The target is the bacterial sulfur carrier protein ThiS: MTVNGDPRDVPADCTVATVVAEAGVAPDERGVAVAVDGDVVPRSRWAATPLNPEARVEVLRATAGG

The starting binder is an antibody Fv: VH: EVQLVESGPGLVQPSQSLSITCTVSGFSGKYYFDHWVRQSPGKGLEWLGVILMSEEKFYNAAFISRLSITKDNSKSQVFFKMNSLQPNDTAVYYCDRAGFSNDNDEYWGQGTLVTVSA VL: DVLMTQSPLSLPVSLGDQASISCRSSQTVFFNGSNNNLEWYLQKPGQSPKLLIYKVSNRYYGVPDRFSGSGSGTDFTLKISRVEAEDLGVYYCFQYSTNPFTFGGGTKLEIK

Structure prediction before any mutation:
């Protein structure tokens, strides 16, 4: 599994919510988007979206410069 | 070449709604957020809100009761709507795309002046 | 709201001088992970703002190396080592760690 291009060691029953928390996103933090293998996952589905060990995850925060 | 173009009404009567369309061309990035910012002599630059590529919206709390940002990805358009305009809402309104490519690309429109008559 | 206070409001300089612009936030500008969420913009007359510096000290694409940003916490500085005519305009700092995201009031860089 990669998160923003970096190899990550994540728990076995990993969901998008798990990876977002490991990336340091606060529980009520707004302006965060997630994509898995190029597909955007809405916040309402983070806890219900499982990740396989080969998933490519992008965690993106609202910034003016990226 | 990436271009953002705001299209708005120019003149708005008090208490009416404002609608602005931002049309984006030439952008090839995979991930991006679209911000709205306005500029007025009395208040300077004000960040109004952002729509994420997930379509989650994140608004300035002072505007949340009257602001709606939406988009149509098939037309590469972002829509800004604000209700209940007053003369102090007179400003230049900008759309701004922040990309998440290797170079953290960012593009601003030229802005559209909206005047709310007294 | 996080208040971003810039000084000076107007900065007259001669071409070739060093310019220094201060931005102070009313609370810590922090991005979880490493860098403060602070940017600098230049707005030239008749133009939209353009990004100069992101995450305190990183120059945006095409920005000359005479521009440098520094600072942390609540105190941030933009320096221009040798002012050129194309550097004229209004400089804004911007924080994006706390909603609402907020701009400073601006510093006008002008020749003379």
């Amino acid at each position: 599994m990669t998160v923003n291009g970096d190899p990550r060691d994540v728990p076995a029953d990993c969901t998008v919510a798990t990876v977002v928390a490991e990336a340091g996103v606060a529980p009520d933090e707004r302006g965060v988007a997630v994509a898995v293998d190029g597909d955007v996952v809405p916040r309402s589905r983070w806890a219900a979206t499982p990740l396989n060990p080969e998933a490519r995850v992008e965690v993106l925060r609202a910034t003016a410069g990226g | 070449e990436v271009q953002l173009v705001e299209s708005g009404p120019g003149l708005v009567q008090p208490s009416q709604s404002l609608s602005i369309t931002c049309t984006v061309s030439g952008f090839s990035g995979k991930y991006y957020f679209d911000h709205w910012v306005r500029q007025s002599p009395g208040k300077g630059l004000e960040w109004l809100g952002v729509i994420l590529m997930s379509e989650e919206k994140f608004y300035n709390a002072a505007f949340i009761s009257r602001l709606s940002i939406t988009k149509d990805n098939s037309k590469s358009q972002v829509f800004f709507k604000m209700n209940s305009l007053q003369p102090n809402d007179t400003a230049v309104y900008y759309c701004d795309r922040a990309g998440f490519s290797n170079d953290n690309d960012e593009y601003w429109g030229q802005g559209t002046l909206v005047t709310v008559s007294a | 709201d996080v208040l971003m206070t810039q000084s000076p409001l107007s900065l007259p300089v001669s071409l070739g001088d060093q310019a220094s612009i201060s931005c102070r936030s009313s609370q810590t500008v922090f991005f979880n992970g490493s860098n403060n969420n602070l940017e600098w913009y230049l707005q030239k007359p008749g133009q939209s703002p353009k990004l100069l510096i992101y995450k305190v000290s990183n120059r945006y694409y095409g920005v000359p190396d005479r521009f440098s940003g520094s600072g942390s916490g609540t105190d941030f500085t933009l320096k221009i080592s040798r002012v050129e005519a194309e550097d004229l305009g209004v400089y804004y700092c911007f924080q994006y760690s706390t909603n609402p995201f907020t701009f400073g009031g601006g510093t006008k860089l002008e020749i003379k």

The site spans a strand containing Val32, Ala33 and Ala35, the loops on either side, helical Arg43, and a second strand that runs from Glu58 to Arg61 into the tail, Ala62 to Gly66. Target residues carry no prefix, while H: and L: mark the binder's heavy and light chains, each numbered sequentially. Every structure and binding effect here is computed, and none is measured.

## Mutant 1

Problem: What happens when the starting design receives H:p.Phe33Ser in CDR-H1 and L:p.Phe31Gln in CDR-L1?

Solution: The pair is predicted to impair binding severely. H:Phe33 lies against Ala33, Leu60, Arg61 and Ala62, and L:Phe31 against Arg61. Replacing both rings with polar groups plausibly removes too much nonpolar surface, but the mutant yields no reliable structure to check.

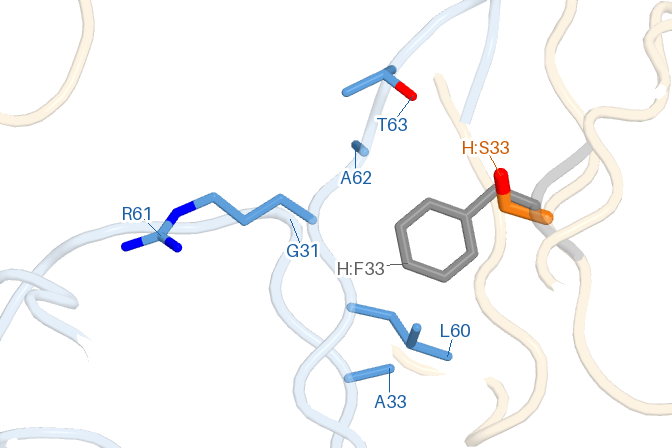
H:p.Phe33Ser, overlaid on the earlier pose near Ala33 and Leu60 to Ala62, with the old side chain gray, the new orange and the target blue. Dashes in these pictures mark polar contacts in a single prediction; the discussion ignores those that don't recur across predictions.

## Mutant 2

Problem: How do H:p.Leu52Val in CDR-H2 and H:p.Phe100Trp in CDR-H3 fare?

Solution: This mutant is a poorer predicted binder. H:Leu52 covers Gly31 to Ala33, while H:Phe100 meets Leu60 and Gly66. Valine may fall short or tryptophan may crowd, but the mutant's placement is too uncertain to say.

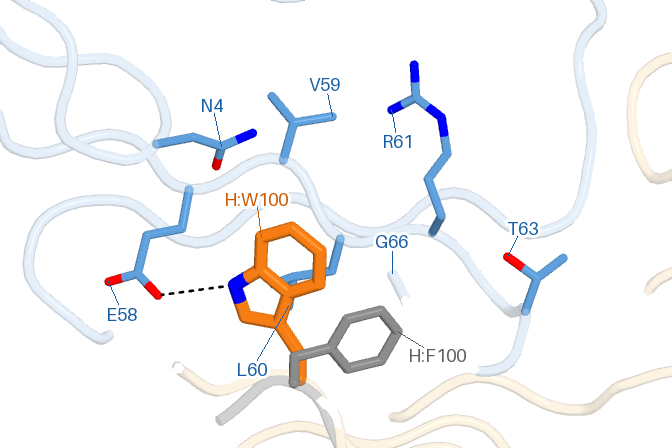
H:p.Phe100Trp beside Leu60, Arg61 and Gly66.

## Mutant 3

Problem: What about H:p.Met53Trp in CDR-H2 with L:p.Phe30Leu in CDR-L1?

Solution: Binding is predicted to weaken, so the starting design remains the current lead. Flexible H:Met53 fits against Ala33, Val40 and Leu60, where a broad indole may be too bulky. L:Phe30 has no lasting target contact. With no dependable model of the mutant, crowding is only a guess.

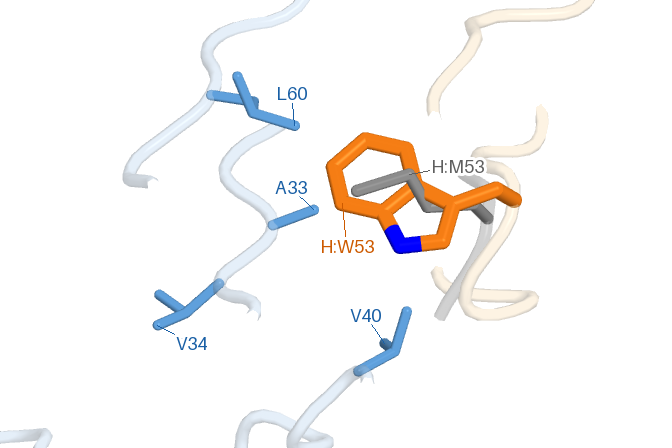
H:p.Met53Trp, overlaid on the earlier pose near Ala33, Val40 and Leu60.

## Mutant 4

Problem: What follows from H:p.Met53Pro together with H:p.Phe100His?

Solution: They are predicted to improve binding, and this mutant becomes the current lead. Proline keeps only Ala33 of methionine's partners, and histidine keeps Leu60 but leaves Gly66. H:Phe33 and H:Leu52 also release Ala33. However, H:Tyr31 now reaches Val40 and hydrogen-bonds to Glu58, and the H:Gly99 backbone bonds to Thr63. Smaller side chains may let their neighbours settle better.

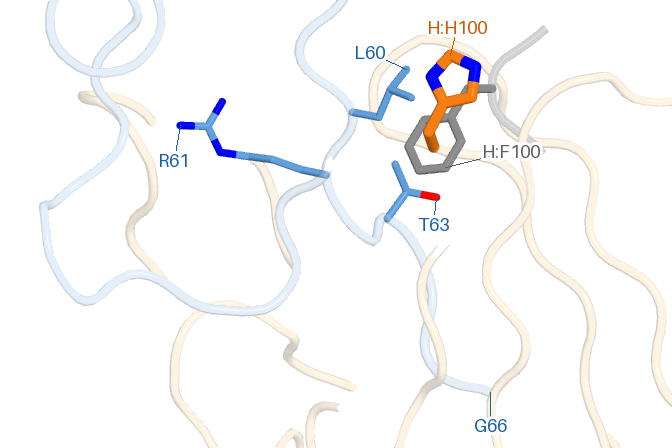
H:p.Phe100His beside Leu60, Arg61, Thr63 and Gly66.

## Mutant 5

Problem: How does the current lead respond to H:p.Ser54Asp in CDR-H2 plus H:p.Ala98Val and H:p.Asp103Thr in CDR-H3?

Solution: The result is a better predicted binder, and all three substitutions carry forward. Where serine grazes Ala33 and Val40, H:Asp54 rests on Pro42 and hydrogen-bonds to the Arg43 backbone, a natural role for a short carboxylate. H:Val98 trades alanine's faint touch on Ala64 for packing against Ala62 and Thr63, while position H:103 loses its slight contact with Thr63.

The binder also shifts: H:His35 bonds to the Ala62 backbone and H:Phe33 regains Ala33, although backbone bonds from H:Gly99 and H:Ser101 disappear. No single substitution can claim the gain.

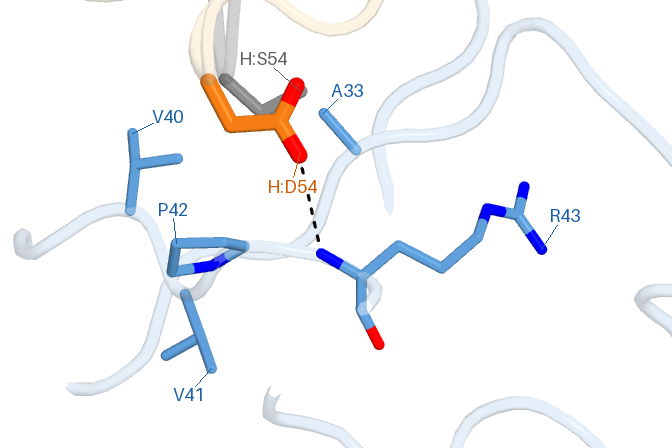
H:p.Ser54Asp beside Val40, Pro42 and Arg43.

## Mutant 6

Problem: What do H:p.Lys30Ile in CDR-H1 and H:p.Glu56Met in CDR-H2 do?

Solution: The mutant is predicted to bind far worse. H:Glu56 forms salt bridges with Arg30 and Arg43, whereas neutral methionine merely leans on Arg43. The H:Lys57 backbone also loses its bond to Arg30. Isoleucine removes a positive charge near Arg56 but gives up lysine's contact with Gly38. The lost charge pairing is a likely cause, though it is not isolated.

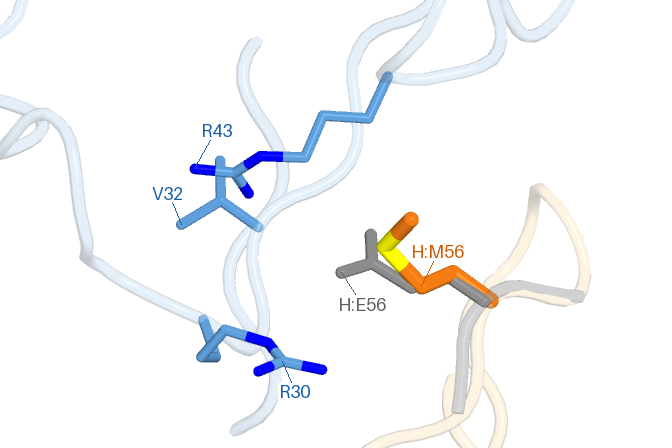
H:p.Glu56Met beside Arg30 and Arg43.

## Mutant 7

Problem: What is the effect of H:p.Asn104Ile in CDR-H3 with the framework substitution L:p.Tyr54His?

Solution: The pair is predicted to strengthen binding, giving a new current lead. Isoleucine exchanges asparagine's hydrogen bond to the Gly65 backbone for nonpolar contact with Ala64. L:His54 keeps Ala64 but, unlike tyrosine, misses Gly65. L:Glu39 now bonds to the Gly65 backbone, perhaps making up for the missing asparagine.

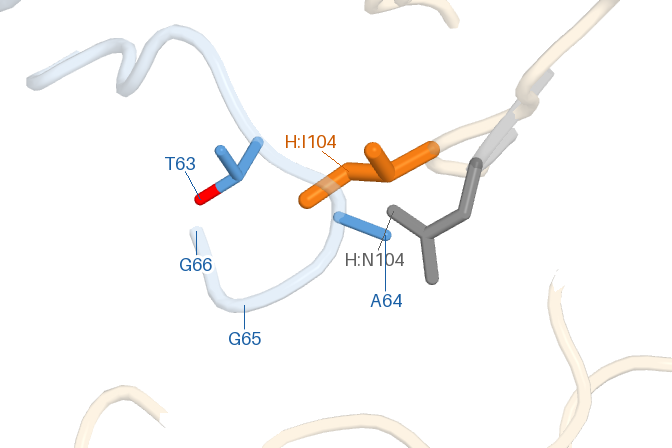
H:p.Asn104Ile beside the tail, Thr63 to Gly66.

## Mutant 8

Problem: What if the reversion L:p.His54Tyr accompanies L:p.Tyr96Gly in CDR-L3?

Solution: This mutant is predicted to bind better and takes over as the current lead. Either ring at L:54 contacts Ala64. Glycine at L:96 gives up tyrosine's packing on Thr63 and Gly65, only brushing Thr63. H:Val50 gains Ala62 and H:Phe58 gains Gly31, while H:Val98 releases Ala62 and Thr63. Removing a large ring may give the tail room to resettle, although the contacts offer no clear explanation.

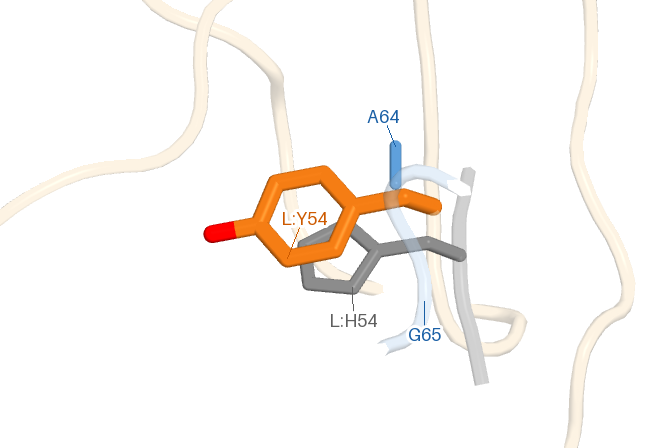
L:p.His54Tyr beside Ala64 and Gly65.

## Mutant 9

Problem: How do H:p.Tyr31Gln in CDR-H1 and H:p.Asp54Gln in CDR-H2 compare with the current lead?

Solution: They are predicted to impair binding. H:Tyr31 spans Ala35, Gly38, Val40, Glu58 and Leu60, hydrogen-bonding to Glu58 and the Gly38 backbone. Glutamine retains only Leu60 and the Gly38 bond. H:Gln54 keeps Pro42, adds Ala33 and Val40, and moves its backbone bond from Arg43 to Val32. These additions apparently cannot replace a broad ring with a polar tip.

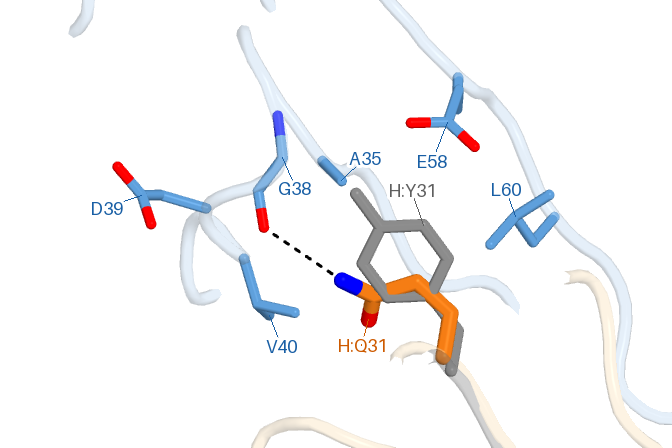
H:p.Tyr31Gln beside Ala35, Gly38, Val40, Glu58 and Leu60.

## Mutant 10

Problem: What comes of H:p.Leu52Asp in CDR-H2 with L:p.Gly33Lys in CDR-L1?

Solution: Predicted binding weakens sharply. H:Leu52 sits on Gly31 and Val32, but aspartate hardly reaches Val32, and the H:Lys57 bond to Arg30 vanishes. This uncharged patch probably offers a carboxylate little in return for shedding water. Neither residue at L:33 holds the target, though replacing glycine could alter the loop.

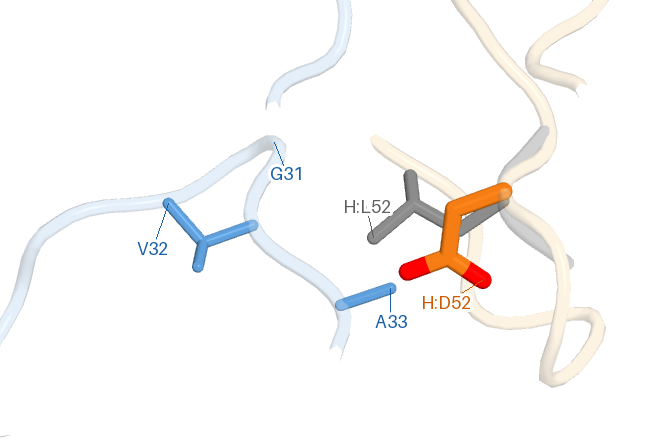
H:p.Leu52Asp beside Gly31, Val32 and Ala33.

## Mutant 11

Problem: How does CDR-H1 respond to H:p.Tyr31Asn and H:p.Phe33Trp?

Solution: The mutant is a much poorer predicted binder, with no trustworthy pose. Asparagine is probably too short to cover tyrosine's surface from Gly38 to Leu60, and tryptophan may overfill phenylalanine's place between Ala33 and Ala62. Either could be responsible.

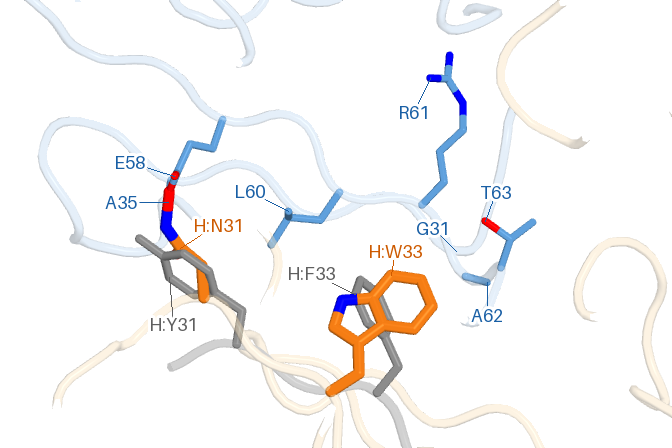
H:p.Tyr31Asn and H:p.Phe33Trp near Ala35, Glu58 and Leu60 to Ala62.

## Mutant 12

Problem: What happens with H:p.His35Val in CDR-H1 and L:p.Asn35Gln in CDR-L1?

Solution: They are predicted to weaken binding greatly. H:His35 contacts Ala62 and hydrogen-bonds to its backbone, which valine's side chain cannot do; it only skims Gly65. Glutamine loosens asparagine's contact with Arg61. As the binder shifts, H:Trp47 and H:Val98 engage the tail, but H:Tyr31 loses Gly38 and H:Phe33 loses Ala33. Histidine may help hold the whole interface in register.

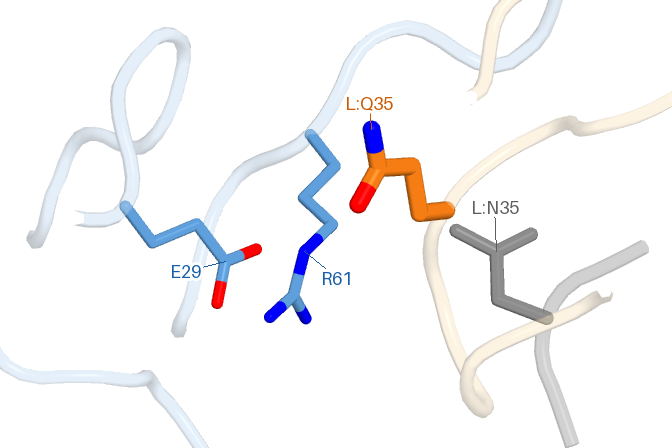
L:p.Asn35Gln near Glu29 and Arg61, with the earlier binder overlaid on the new pose.

## Mutant 13

Problem: What do H:p.His35Gly and H:p.Leu52Ile produce?

Solution: Again the mutant is predicted to bind much worse. Glycine abandons Ala62, and isoleucine keeps Gly31 but loses Val32. H:Val98 picks up Ala62, yet packing on Gly38 and the H:Asp54 bond to Arg43 disappear. This fits a need for histidine's hydrogen bond, leucine's shape, or both.

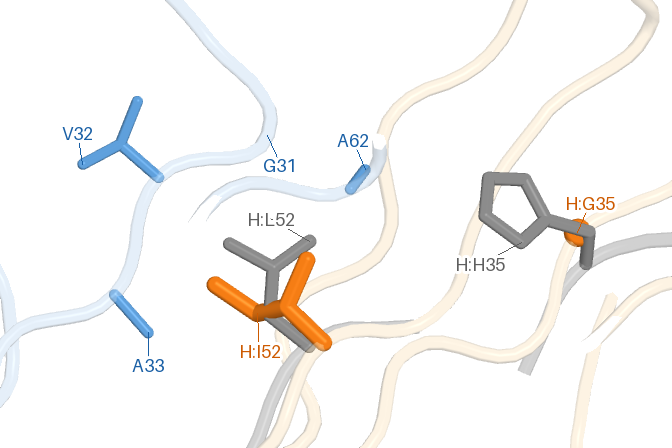
H:p.Leu52Ile and H:p.His35Gly beside Gly31, Val32, Ala33 and Ala62.

## Mutant 14

Problem: How does H:p.Leu52Asp fare alongside L:p.Asn37Leu in CDR-L1 and L:p.Val56Ala in CDR-L2?

Solution: The combination is predicted to impair binding. Aspartate again leaves Gly31 and scarcely meets Val32, and H:Phe58 loses Gly31 too. L:Leu37 packs against Arg61, where asparagine only grazes Thr63 and Gly65, and L:56 stays clear of the target. The drop is smaller than in mutant 10, so the accompanying substitutions seem to matter.

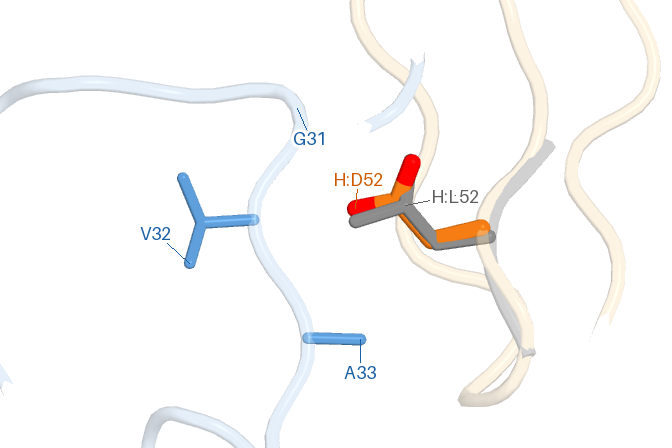
H:p.Leu52Asp beside Gly31 to Ala33.

## Mutant 15

Problem: What results from H:p.Phe33Tyr, H:p.Phe58Met in CDR-H2, and L:p.Asn35Lys?

Solution: Predicted binding is far worse. Tyrosine hydrogen-bonds to the backbones of Gly31, Ala33 and Leu60 but no longer packs on Ala33. Methionine preserves phenylalanine's contacts with Arg30 and Gly31. Lysine still touches Arg61, now bringing like charges together. The H:Glu56 salt bridge to Arg43 and the H:Lys57 bond to Arg30 break. New hydrogen bonds do not guarantee a better predicted binder.

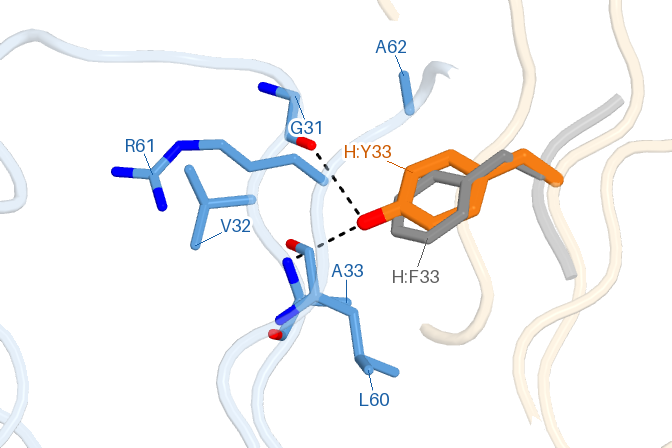
H:p.Phe33Tyr beside Gly31, Ala33 and Leu60 to Ala62.

## Mutant 16

Problem: What about L:p.Asn37Leu with L:p.Ser97Leu and L:p.Asn99Ser in CDR-L3?

Solution: Predicted binding is essentially unchanged, and the current lead stays. L:Leu37 packs against Arg61 and Gly65, and L:Leu97 reaches Glu29, which serine does not. L:99 remains out of contact. L:Phe31 gains Val25 and Ala26, but H:Tyr31 stops packing on Gly38 and L:Lys55 loses its bond to Gly65. Gains and losses may cancel.

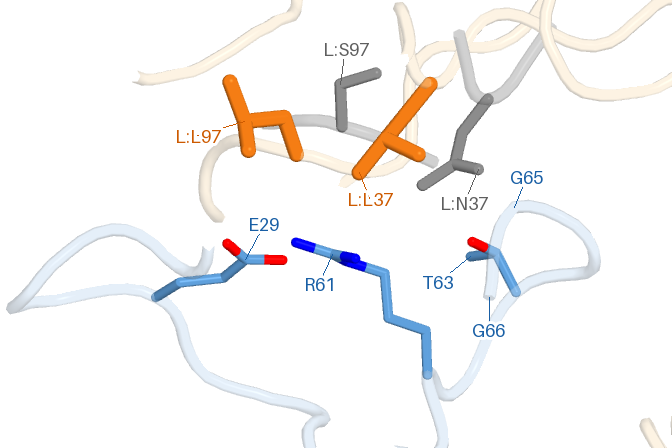
L:p.Asn37Leu and L:p.Ser97Leu near Glu29, Arg61 and Gly65.

## Mutant 17

Problem: How do H:p.Phe33Ile and H:p.Glu56Asp affect the current lead?

Solution: They are predicted to impair binding heavily. Isoleucine holds Leu60, Arg61 and Ala62 but misses Ala33. Aspartate pairs with Arg30 but no longer with Arg43. Both keep the old chemical character with less reach, which suggests that length matters at one or both positions.

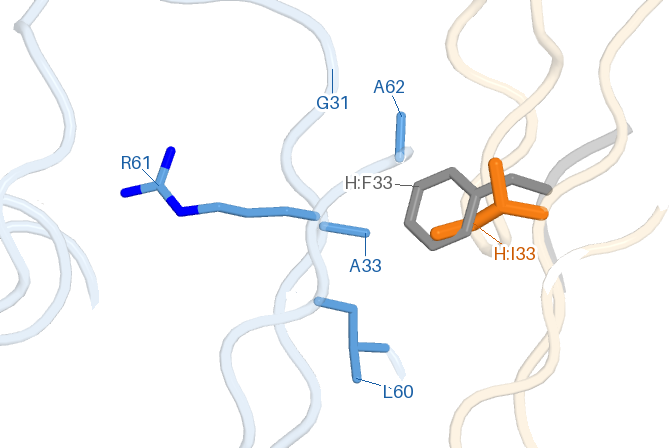
H:p.Phe33Ile beside Ala33 and Leu60 to Ala62.

## What ThiS wants from a binder

Mutant 8 is the best design overall, with a confidently modelled interface and far better predicted binding than the start. It carries H:p.Met53Pro, H:p.Ser54Asp, H:p.Ala98Val, H:p.His100 in place of phenylalanine, H:p.Asp103Thr, H:p.Asn104Ile and L:p.Tyr96Gly.

Its sequence is: VH: EVQLVESGPGLVQPSQSLSITCTVSGFSGKYYFDHWVRQSPGKGLEWLGVILPDEEKFYNAAFISRLSITKDNSKSQVFFKMNSLQPNDTAVYYCDRVGHSNTIDEYWGQGTLVTVSA VL: DVLMTQSPLSLPVSLGDQASISCRSSQTVFFNGSNNNLEWYLQKPGQSPKLLIYKVSNRYYGVPDRFSGSGSGTDFTLKISRVEAEDLGVYYCFQGSTNPFTFGGGTKLEIK

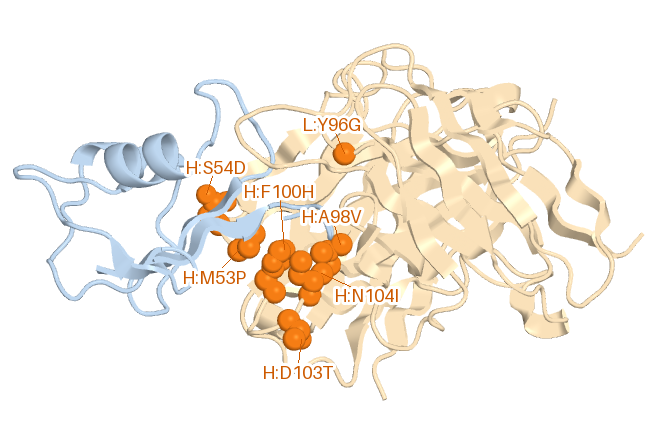
The final complex, with the target pale blue, the binder pale orange and side chains that differ from the start as orange spheres.

Substitutions always come in groups here, so each preference is an inference. Across the two strands, the predictions favor closely fitted, largely nonpolar side chains: H:Tyr31 covering Ala35, Val40 and Leu60 while bonding to Glu58, H:Phe33 spanning Ala33 to Ala62, and H:Leu52 on Gly31 and Val32. Compact H:Pro53 and H:His100 suit the space beside them.

Around this core, they favor an acid long enough to pair with both Arg30 and Arg43 (H:Glu56), and polar partners for the backbone at Arg43 (H:Asp54) and Ala62 (H:His35). The tail appears to suit nonpolar contact at Ala64 (H:Ile104), backbone hydrogen bonds from L:Glu39 and L:Lys55, and room at L:96.

The predictions argue against resizing the rings at H:31 and H:33, putting a charge at H:52, adding bulk at H:53 or H:100, removing H:His35, shortening or neutralizing H:Glu56, and placing a positive charge beside Arg61.